User: The target is a nitrile hydratase beta subunit domain-containing protein from Mycobacteriales: MTQYKYAIGDRVTVRDGTSLFHTRTQAFTRGKTGVVVEYRPEWVIPEDEAWGRDTPERGGRLEPFYVVRFRQKDLWPNYTGFDIDTLETEFSEHWLEPAKEEQA

The starting antibody Fv, with heavy (HC) and light (LC) chains each numbered sequentially, is: VH: QVQLVQSGAEVKKPGASVKVSCKASGYTFTHYNIHWVRQAPGQGLEWMGRINPSKDTTKYAPRLQDRVTMTRDTSTSTVYMELSSLRSEDTAVYYCARSGPTGLDYWGQGTTVTVSS VL: DVVMTQSPLSLPVTLGQPASISCKSSQSVVTGDSYKLLNWFQQRPGQSPRRLIYEASFRDSGVPDRFSGSGSGTDFTLKISRVEAEDVGVYYCMQHDQLPYTFGQGTRLEIK

Predicted starting complex, target first:
């Protein structure tokens, strides 16, 4: 049974890494905080898939994936849309850390 | 159809412990945190702590952390809250509540715990 | 701990008239990601709390549109445009920005 580090409703921050190649982590989300809204099944992380390690037998690392929701005004400098506009995207678990406020 | 159903009322002496259960249904139990909130008679609401049922990890209110323990049983979709070294001021209704992305969205019916000599 | 302060604590209202409840936090409950981590709850006599408003201003499912929430930072308001008999109860704000989560003292709404 998949063990998820984060529950739905947890606030999480995307790790800020600038040197990764062939990741599914979009650069504009790095360092940003959102809320976990849904799970996805465990998958081989994109870093391993990109190098042909697309199954555990080929050395692919499995991680839980999360759908994280952000306010769009938090993602883009000078965002001109509505304050309530959101964006959801997926992350493997190792890309996420607890939001500073959740670390009390 | 999310439901949180709690165990029945308890009467305890000072110094004893109480263990209240909260059975979840209508959703995937391990995906959401469960919180405990209590309400003394005629008083407001006090957050006691939460548990992540997937990792069995907890956070407790600092005022209670030495006396409260939260656990879960994934096979029965049930969380438990145990409060030890009971005092008369622990007399309250104890609620479990689920958190989603927007805060505490579903609440149990409450469990009355009475601590009296 | 973030202190949540409600006013008034007792609110007698004539049926059909508006009501307004203030909730002030000792620290901002608007995160760096712009979420307003504030809920409003209604507790009718003898019942569990029921959420009315999340993120300061969004009505929960099934909540009548006479309830509205507003505010940001440290100052938040719940308004009932026309009080009905079924609105009798205690209203609580709650911040969930920081642990421990904390509630206001409650505002008891009664029909006079």
């Amino acid at each position: 049974m998949t063990q998820y580090k984060y529950a739905i409703g947890d606030r999480v921050t995307v790790r800020d890494g600038t040197s990764l190649f062939h990741t599914r982590t979009q650069a504009f989300t790095r360092g940003k905080t959102g809320v976990v809204v849904e799970y996805r099944p465990e998958w081989v992380i994109p870093e391993d898939e990109a190098w042909g390690r697309d199954t555990p037998e080929r050395g692919g690392r499995l991680e839980p994936f999360y759908v994280v929701r952000f306010r769009q005004k938090d993602l883009w400098p000078n965002y001109t849309g509505f304050d309530i506009d959101t964006l959801e995207t997926e992350f493997s678990e190792h890309w996420l850390e607890p939001a500073k406020e959740e670390q009390a | 159809q999310v439901q949180l159903v709690q165990s029945g009322a308890e009467v305890k002496k000072p110094g004893a412990s109480v263990k209240v259960s909260c059975k979840a249904s209508g959703y995937t139990f391990t995906h959401y945190n469960i919180h405990w909130v209590r309400q003394a008679p005629g008083q407001g609401l006090e957050w006691m702590g939460r548990i992540n049922p997937s990792k069995d990890t907890t956070k407790y209110a600092p005022r209670l952390q030495d006396r409260v323990t939260m656990t879960r049983d994934t096979s029965t979709s049930t969380v438990y809250m145990e409060l030890s070294s009971l005092r008369s001021e622990d007399t309250a209704v104890y609620y479990c509540a689920r958190s989603g992305p927007t805060g505490l969205d579903y609440w149990g019916q409450g469990t009355t715990v009475t601590v009296s000599s | 701990d973030v202190v949540m302060t409600q006013s008034p604590l007792s609110l007698p209202v004539t049926l059909g008239q508006p009501a307004s409840i203030s909730c002030k936090s000792s620290q901002s409950v608007v995160t760096g990601d712009s979420y307003k981590l504030l809920n409003w709850f209604q507790q009718r006599p003898g019942q569990s709390p029921r959420r009315l408003i999340y993120e300061a201003s969004f009505r929960d499912s099934g909540v009548p549109d006479r309830f509205s929430g507003s505010g940001s930072g440290t100052d938040f308001t719940l308004k009932i445009s026309r009080v009905e008999a079924e609105d009798v109860g205690v209203y609580y704000c709650m911040q969930h920005d920081q642990l421990p989560y904390t509630f206001g003292q409650g505002t008891r709404l009664e029909i006079k």

Advisor: All structures and binding changes here come from computation, not measurement.

User: Does HC K55V tend to improve or spoil binding?

Advisor: It greatly improves predicted binding and becomes the working design. In CDR-H2, Lys55 lies against target Gln3, Tyr4 and Lys5. Valine keeps only the Lys5 contact, while neighbouring HC Ser54 gains a backbone hydrogen bond to target Gln3. Removing a positive charge beside a target lysine may relieve repulsion.

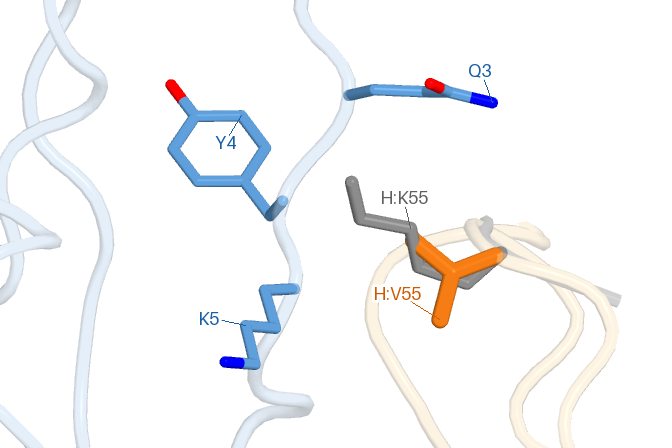
HC K55V, old side chain gray and new orange, with target Gln3, Tyr4 and Lys5 in blue. Here and below, any dashes link polar atoms that lie close in one sampled model; the text goes by what most predictions agree on, which may be fewer bonds.

User: What is the net effect of HC S54N with HC G100L?

Advisor: A large predicted loss. HC Ser54 hydrogen-bonds to target Gln3 and Tyr4, and CDR-H3 Gly100 grazes target Ile8 and Gly9. The variant has no reliable pose; leucine may crowd a space that suits glycine, but neither mutation is isolated.

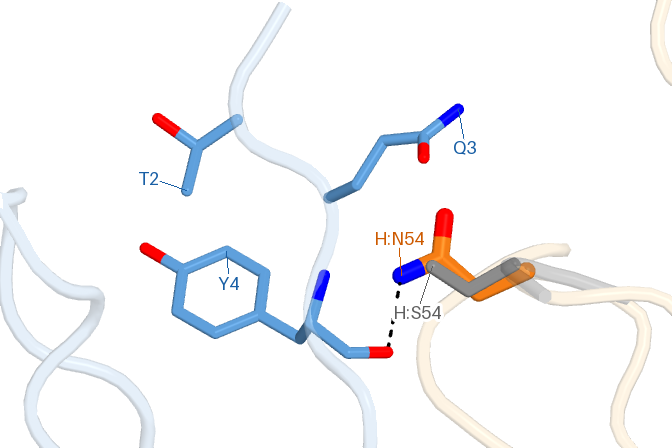
HC S54N beside target Thr2, Gln3 and Tyr4.

User: With HC R50W and HC K59R, does the antibody hold on as well as before?

Advisor: No, its predicted hold is far weaker, and its placement uncertain. In CDR-H2, Arg50 forms a salt bridge with target Glu102, which HC Lys59 only brushes. Tryptophan cannot replace that charge pairing, a plausible cause.

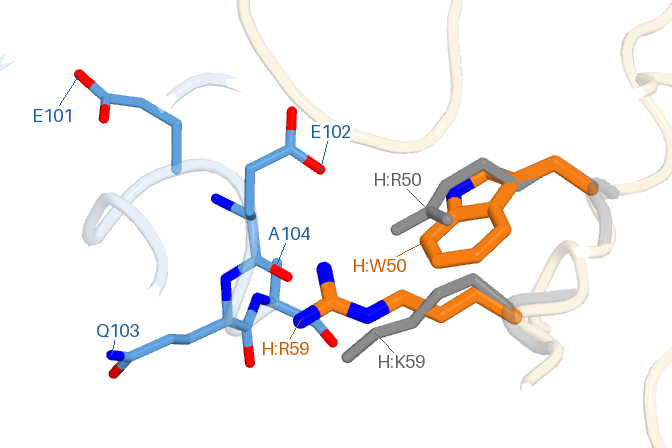
HC R50W and K59R, overlaid on the earlier pose, near target Glu102 and Gln103.

User: Would HC Y32I with HC G100T be a gain or a loss?

Advisor: A large computed loss, with no dependable pose. CDR-H1 Tyr32 rests against target Ile8, with HC Gly100 close by. Two beta-branched replacements may fit poorly around that isoleucine.

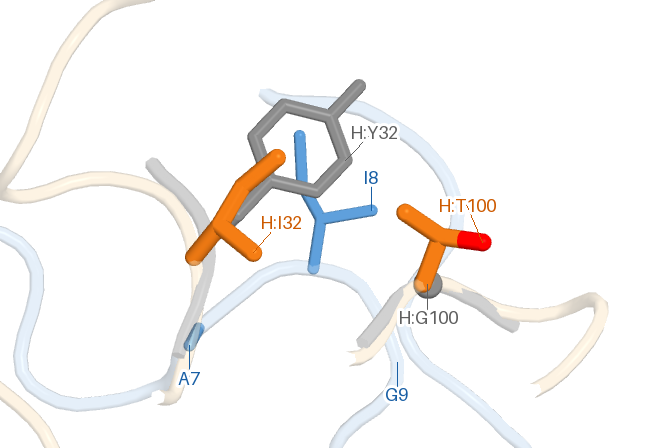
HC Y32I and G100T around target Ala7, Ile8 and Gly9.

User: Do HC T30G and HC Y32D improve binding or spoil it?

Advisor: They are predicted to spoil it badly, leaving no trustworthy pose. HC Thr30 only skims target Tyr39, though glycine could loosen the loop. Aspartate at HC 32 would put a charge where an aromatic ring covers the target's hydrophobic Ile8.

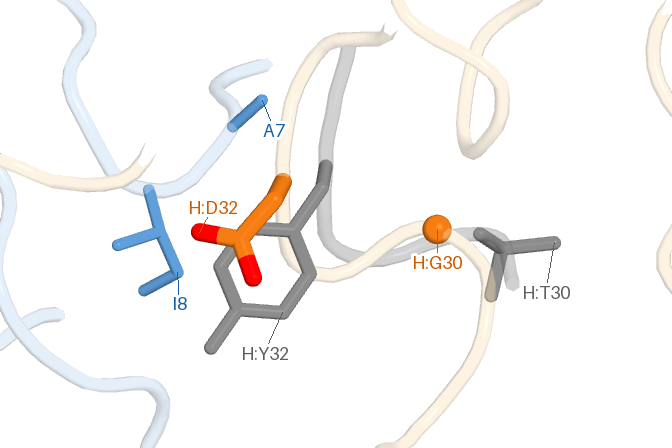
HC T30G and Y32D with target Ala7 and Ile8.

User: What is the net effect of LC G32R plus LC S34G?

Advisor: A net loss in modelled binding. In CDR-L1, Arg32 makes only glancing contact, as glycine does. LC Gly34 trades serine's hydrogen bonds to target Asp74 for a backbone bond to target Arg71, and LC Tyr35 leaves target Val35. New hydrogen bonds nearby apparently fail to compensate.

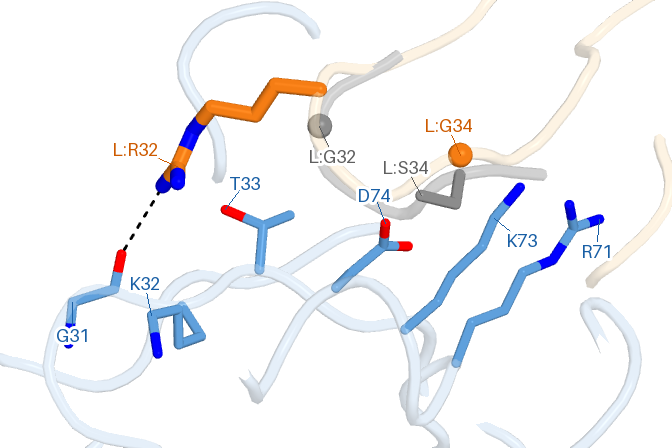
LC G32R and S34G near target Thr33, Arg71 and Asp74.

User: Does the variant with LC G32N and LC Y35Q hold on as well?

Advisor: Yes, about as well in the prediction, so the working design stays. LC 32 still just grazes target Asp74. Glutamine gives up LC Tyr35's packing against target Val35, Arg69 and Arg71, suggesting that this ring is dispensable.

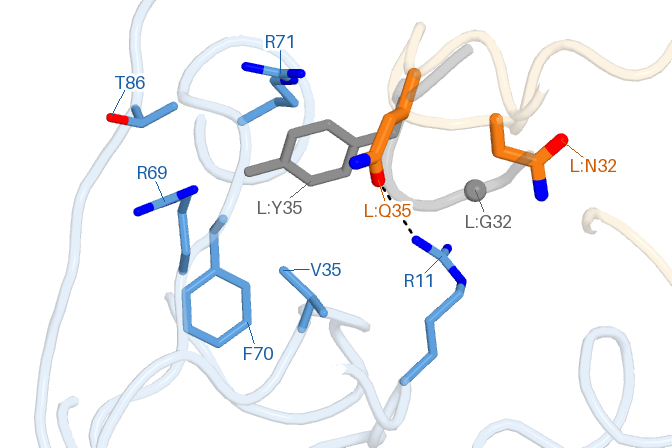
LC G32N and Y35Q near target Arg11, Val35 and Arg71.

User: Is HC Y32L with LC Q98F a gain or a loss?

Advisor: A large predicted loss. HC Leu32 still meets target Ile8, while CDR-L3 Phe98 loses glutamine's faint touch on target Glu101. HC Ser54's bond to target Gln3 and HC Pro101's contact with target Val37 disappear. These modest changes do not fully explain the drop.

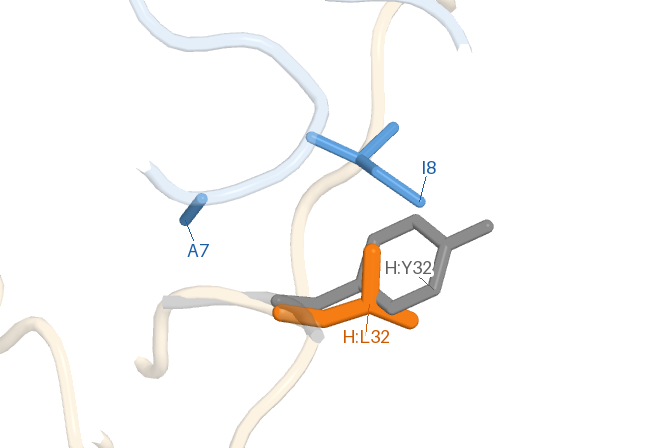
HC Y32L beside target Ala7 and Ile8.

User: Do LC Y35F and LC E55R tend to help or harm binding?

Advisor: They severely harm computed binding, and no convincing pose emerges. CDR-L2 Glu55 forms a salt bridge with target Arg71, against which LC Tyr35 also packs. Phenylalanine keeps the ring, so the charge reversal is the likelier cause.

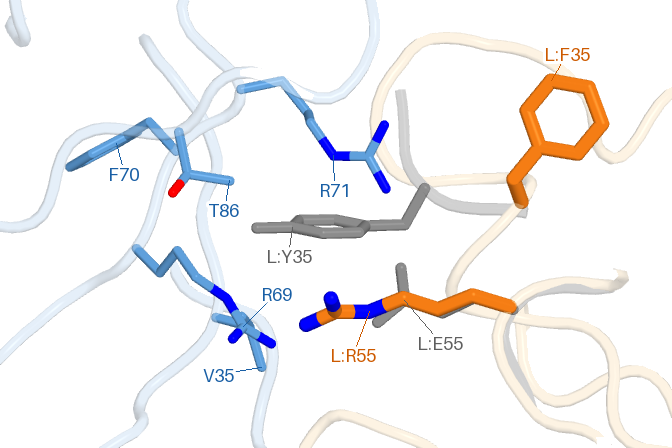
LC Y35F and E55R, overlaid on the earlier pose, near target Val35, Arg69 and Arg71.

User: What is the net effect of HC K59Y?

Advisor: Essentially none is predicted, and it is not kept. Lysine hardly reaches target Glu102 and Gln103, whereas tyrosine lies against the target's terminal Ala104. Packing on a chain end may be worth little.

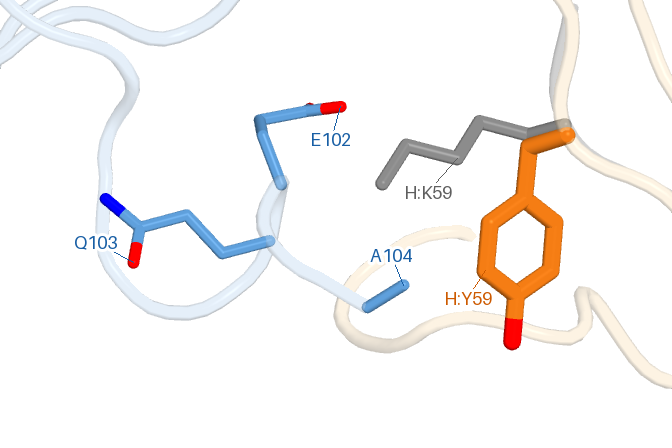
HC K59Y beside target Glu102, Gln103 and Ala104.

User: Does the antibody hold on as well with HC N33L and LC D33A?

Advisor: No, it is expected to hold far less well, with no credible pose. HC Asn33 hydrogen-bonds to target Asp10, and LC Asp33 pairs with target Arg11. Nonpolar replacements can make neither interaction, and either loss could matter.

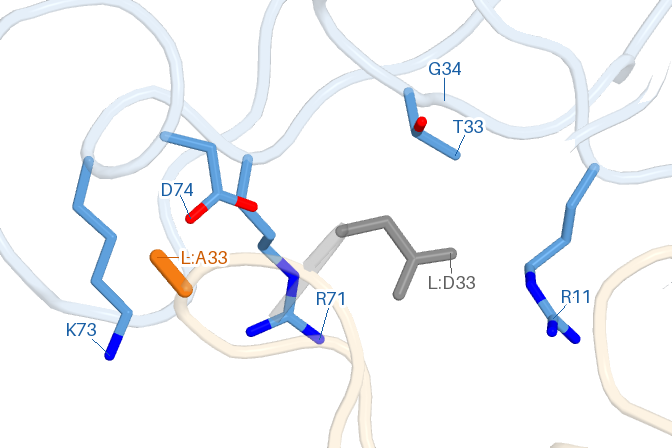
LC D33A, overlaid on the earlier pose, near target Arg11, Thr33 and Asp74.

User: Would HC R50D be a gain or a loss?

Advisor: A large predicted loss, without a settled pose. Aspartate would face target Glu102 with a like charge in place of a salt bridge. This single mutation supports the importance of HC Arg50.

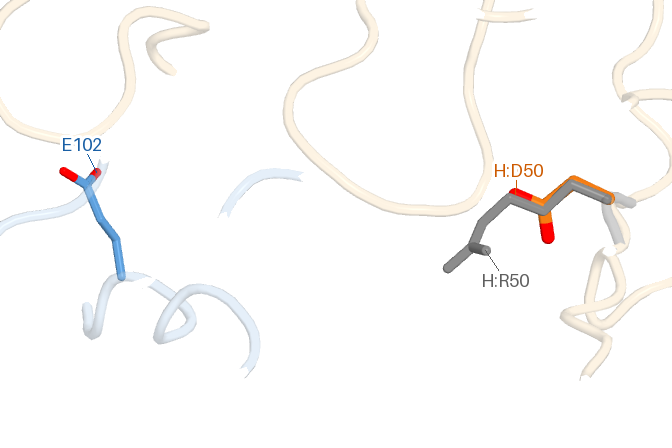
HC R50D beside target Glu102.

User: Do HC S99F and LC D97F improve or spoil binding?

Advisor: They improve predicted binding, and both join the working design. HC Phe99, like serine, only brushes the target around Ile8. In CDR-L3, Phe97 loses aspartate's salt bridge to target Arg11 but keeps the backbone hydrogen bond, and packs against target Glu101 instead of opposing its charge. LC Leu99 gains a backbone bond to that glutamate. Relieved repulsion may help, though neither mutation is tested alone.

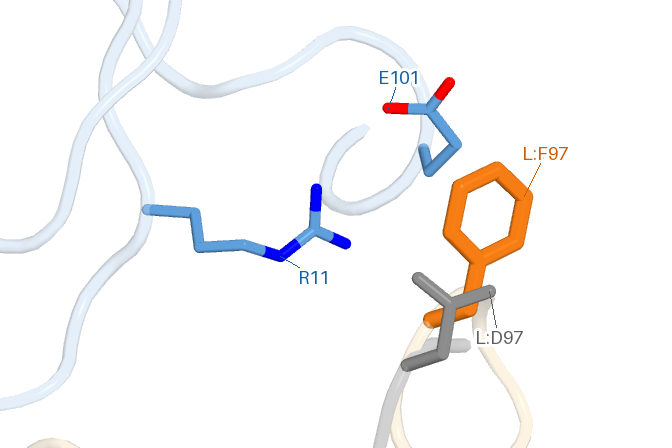
LC D97F with target Arg11 and Glu101.

User: What is the net effect of HC S54N with LC L37V?

Advisor: No appreciable change is computed, so neither is kept. HC Asn54 retains the bond to target Tyr4 but loses that to Gln3, and LC Val37 meets target Arg11 as leucine does. This tolerance points toward HC G100L in the earlier pairing, although the background differs.

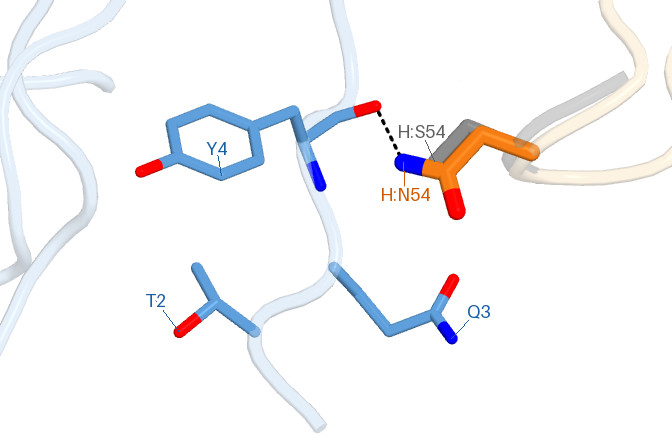
HC S54N with target Thr2, Gln3 and Tyr4.

User: Does the variant with LC T31E and LC Y35L hold on as well?

Advisor: Yes, and even better by prediction, so both enter the working design. LC Thr31 scarcely reaches target Arg11; glutamate forms a salt bridge with it and packs against target Thr33, despite nearby target Glu101. LC Leu35 preserves tyrosine's contact with target Arg71. Restoring a charged partner for Arg11 may explain the pair's gain.

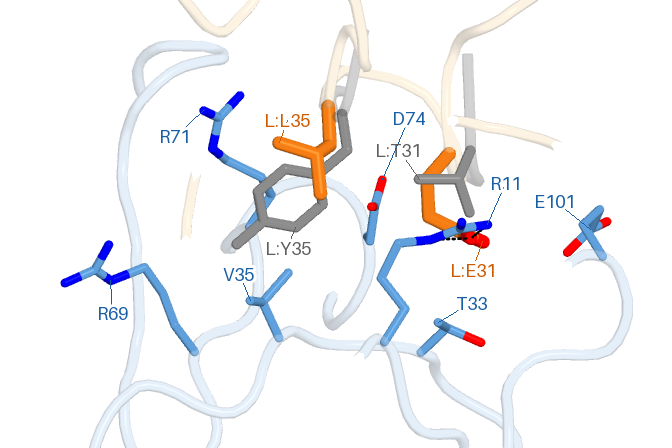
LC T31E and Y35L near target Arg11, Thr33, Arg71 and Glu101.

User: Would LC F58N be a gain or a loss?

Advisor: Neither, in the model, and the working design stands. CDR-L2 Phe58 leans on target Ile84, while asparagine makes no lasting contact, so that packing appears to contribute little.

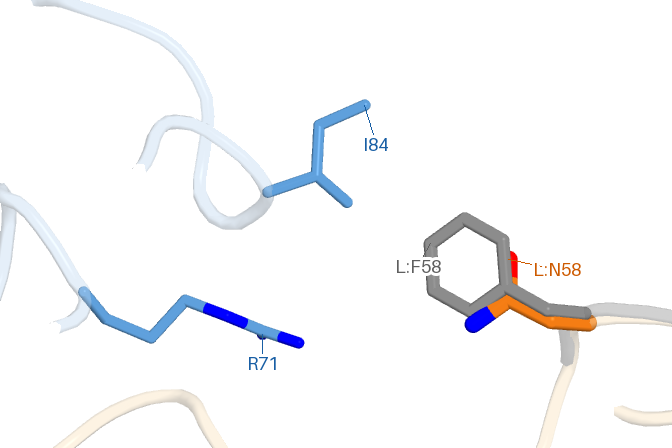
LC F58N near target Arg71 and Ile84.

User: Does LC F58L tend to improve or spoil binding?

Advisor: It is predicted to do neither and is not kept. Though hydrophobic, leucine also loses target Ile84, again suggesting an optional contact.

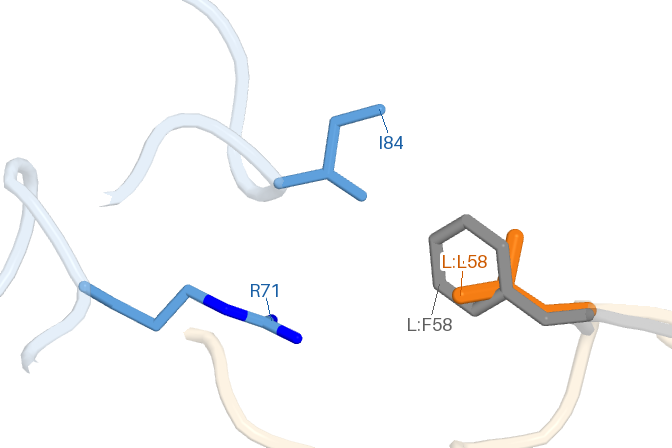
LC F58L near target Arg71 and Ile84.

User: What is the net effect of LC E31N with LC L99Y?

Advisor: Little or none is predicted, so neither is adopted. LC Asn31 swaps the salt bridge to target Arg11 for a hydrogen bond. LC Tyr99 still touches target Glu102 but loses the backbone bond to Glu101, and HC Arg50 and LC Tyr101 lose their bonds to Glu102. Less repulsion from target Glu101 may compensate, but the contacts do not settle this.

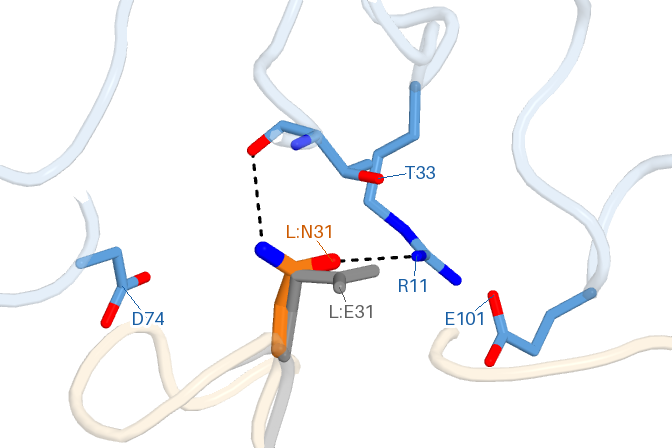
LC E31N near target Arg11, Thr33 and Glu101.

User: Which design ranks highest overall?

Advisor: The one carrying HC K55V and S99F with LC T31E, Y35L and D97F. Its modelled interface is confident, and its predicted binding far better than the start's: VH: QVQLVQSGAEVKKPGASVKVSCKASGYTFTHYNIHWVRQAPGQGLEWMGRINPSVDTTKYAPRLQDRVTMTRDTSTSTVYMELSSLRSEDTAVYYCARFGPTGLDYWGQGTTVTVSS VL: DVVMTQSPLSLPVTLGQPASISCKSSQSVVEGDSLKLLNWFQQRPGQSPRRLIYEASFRDSGVPDRFSGSGSGTDFTLKISRVEAEDVGVYYCMQHFQLPYTFGQGTRLEIK

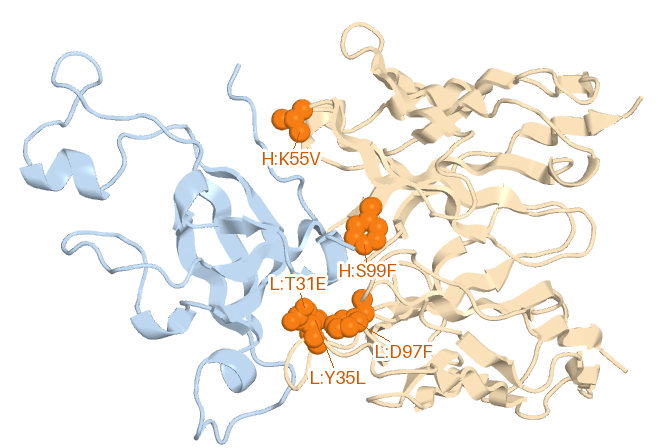
The final complex, target pale blue and binder pale orange, with mutated side chains as orange spheres.

User: What does this target want from a binder?

Advisor: The predictions favor complementary charges: HC Arg50 for target Glu102, LC Glu55 for target Arg71, and an acid or hydrogen-bonding side chain at LC 31 for target Arg11. They favor HC Tyr32 and Pro101 around target Ile8, polar HC Asn33 at target Asp10, and hydrogen bonds from HC His31, Asn52 and Ser54 to the target's N-terminal backbone. Nonpolar residues suit HC 55, near target Lys5, and apparently LC 97, near target Glu101.

HC 59, LC 35 and LC 58 look more forgiving. The predictions argue against reversing HC Arg50's charge and, on evidence from paired mutations only, against reversing LC Glu55's, replacing HC Tyr32 or enlarging HC Gly100.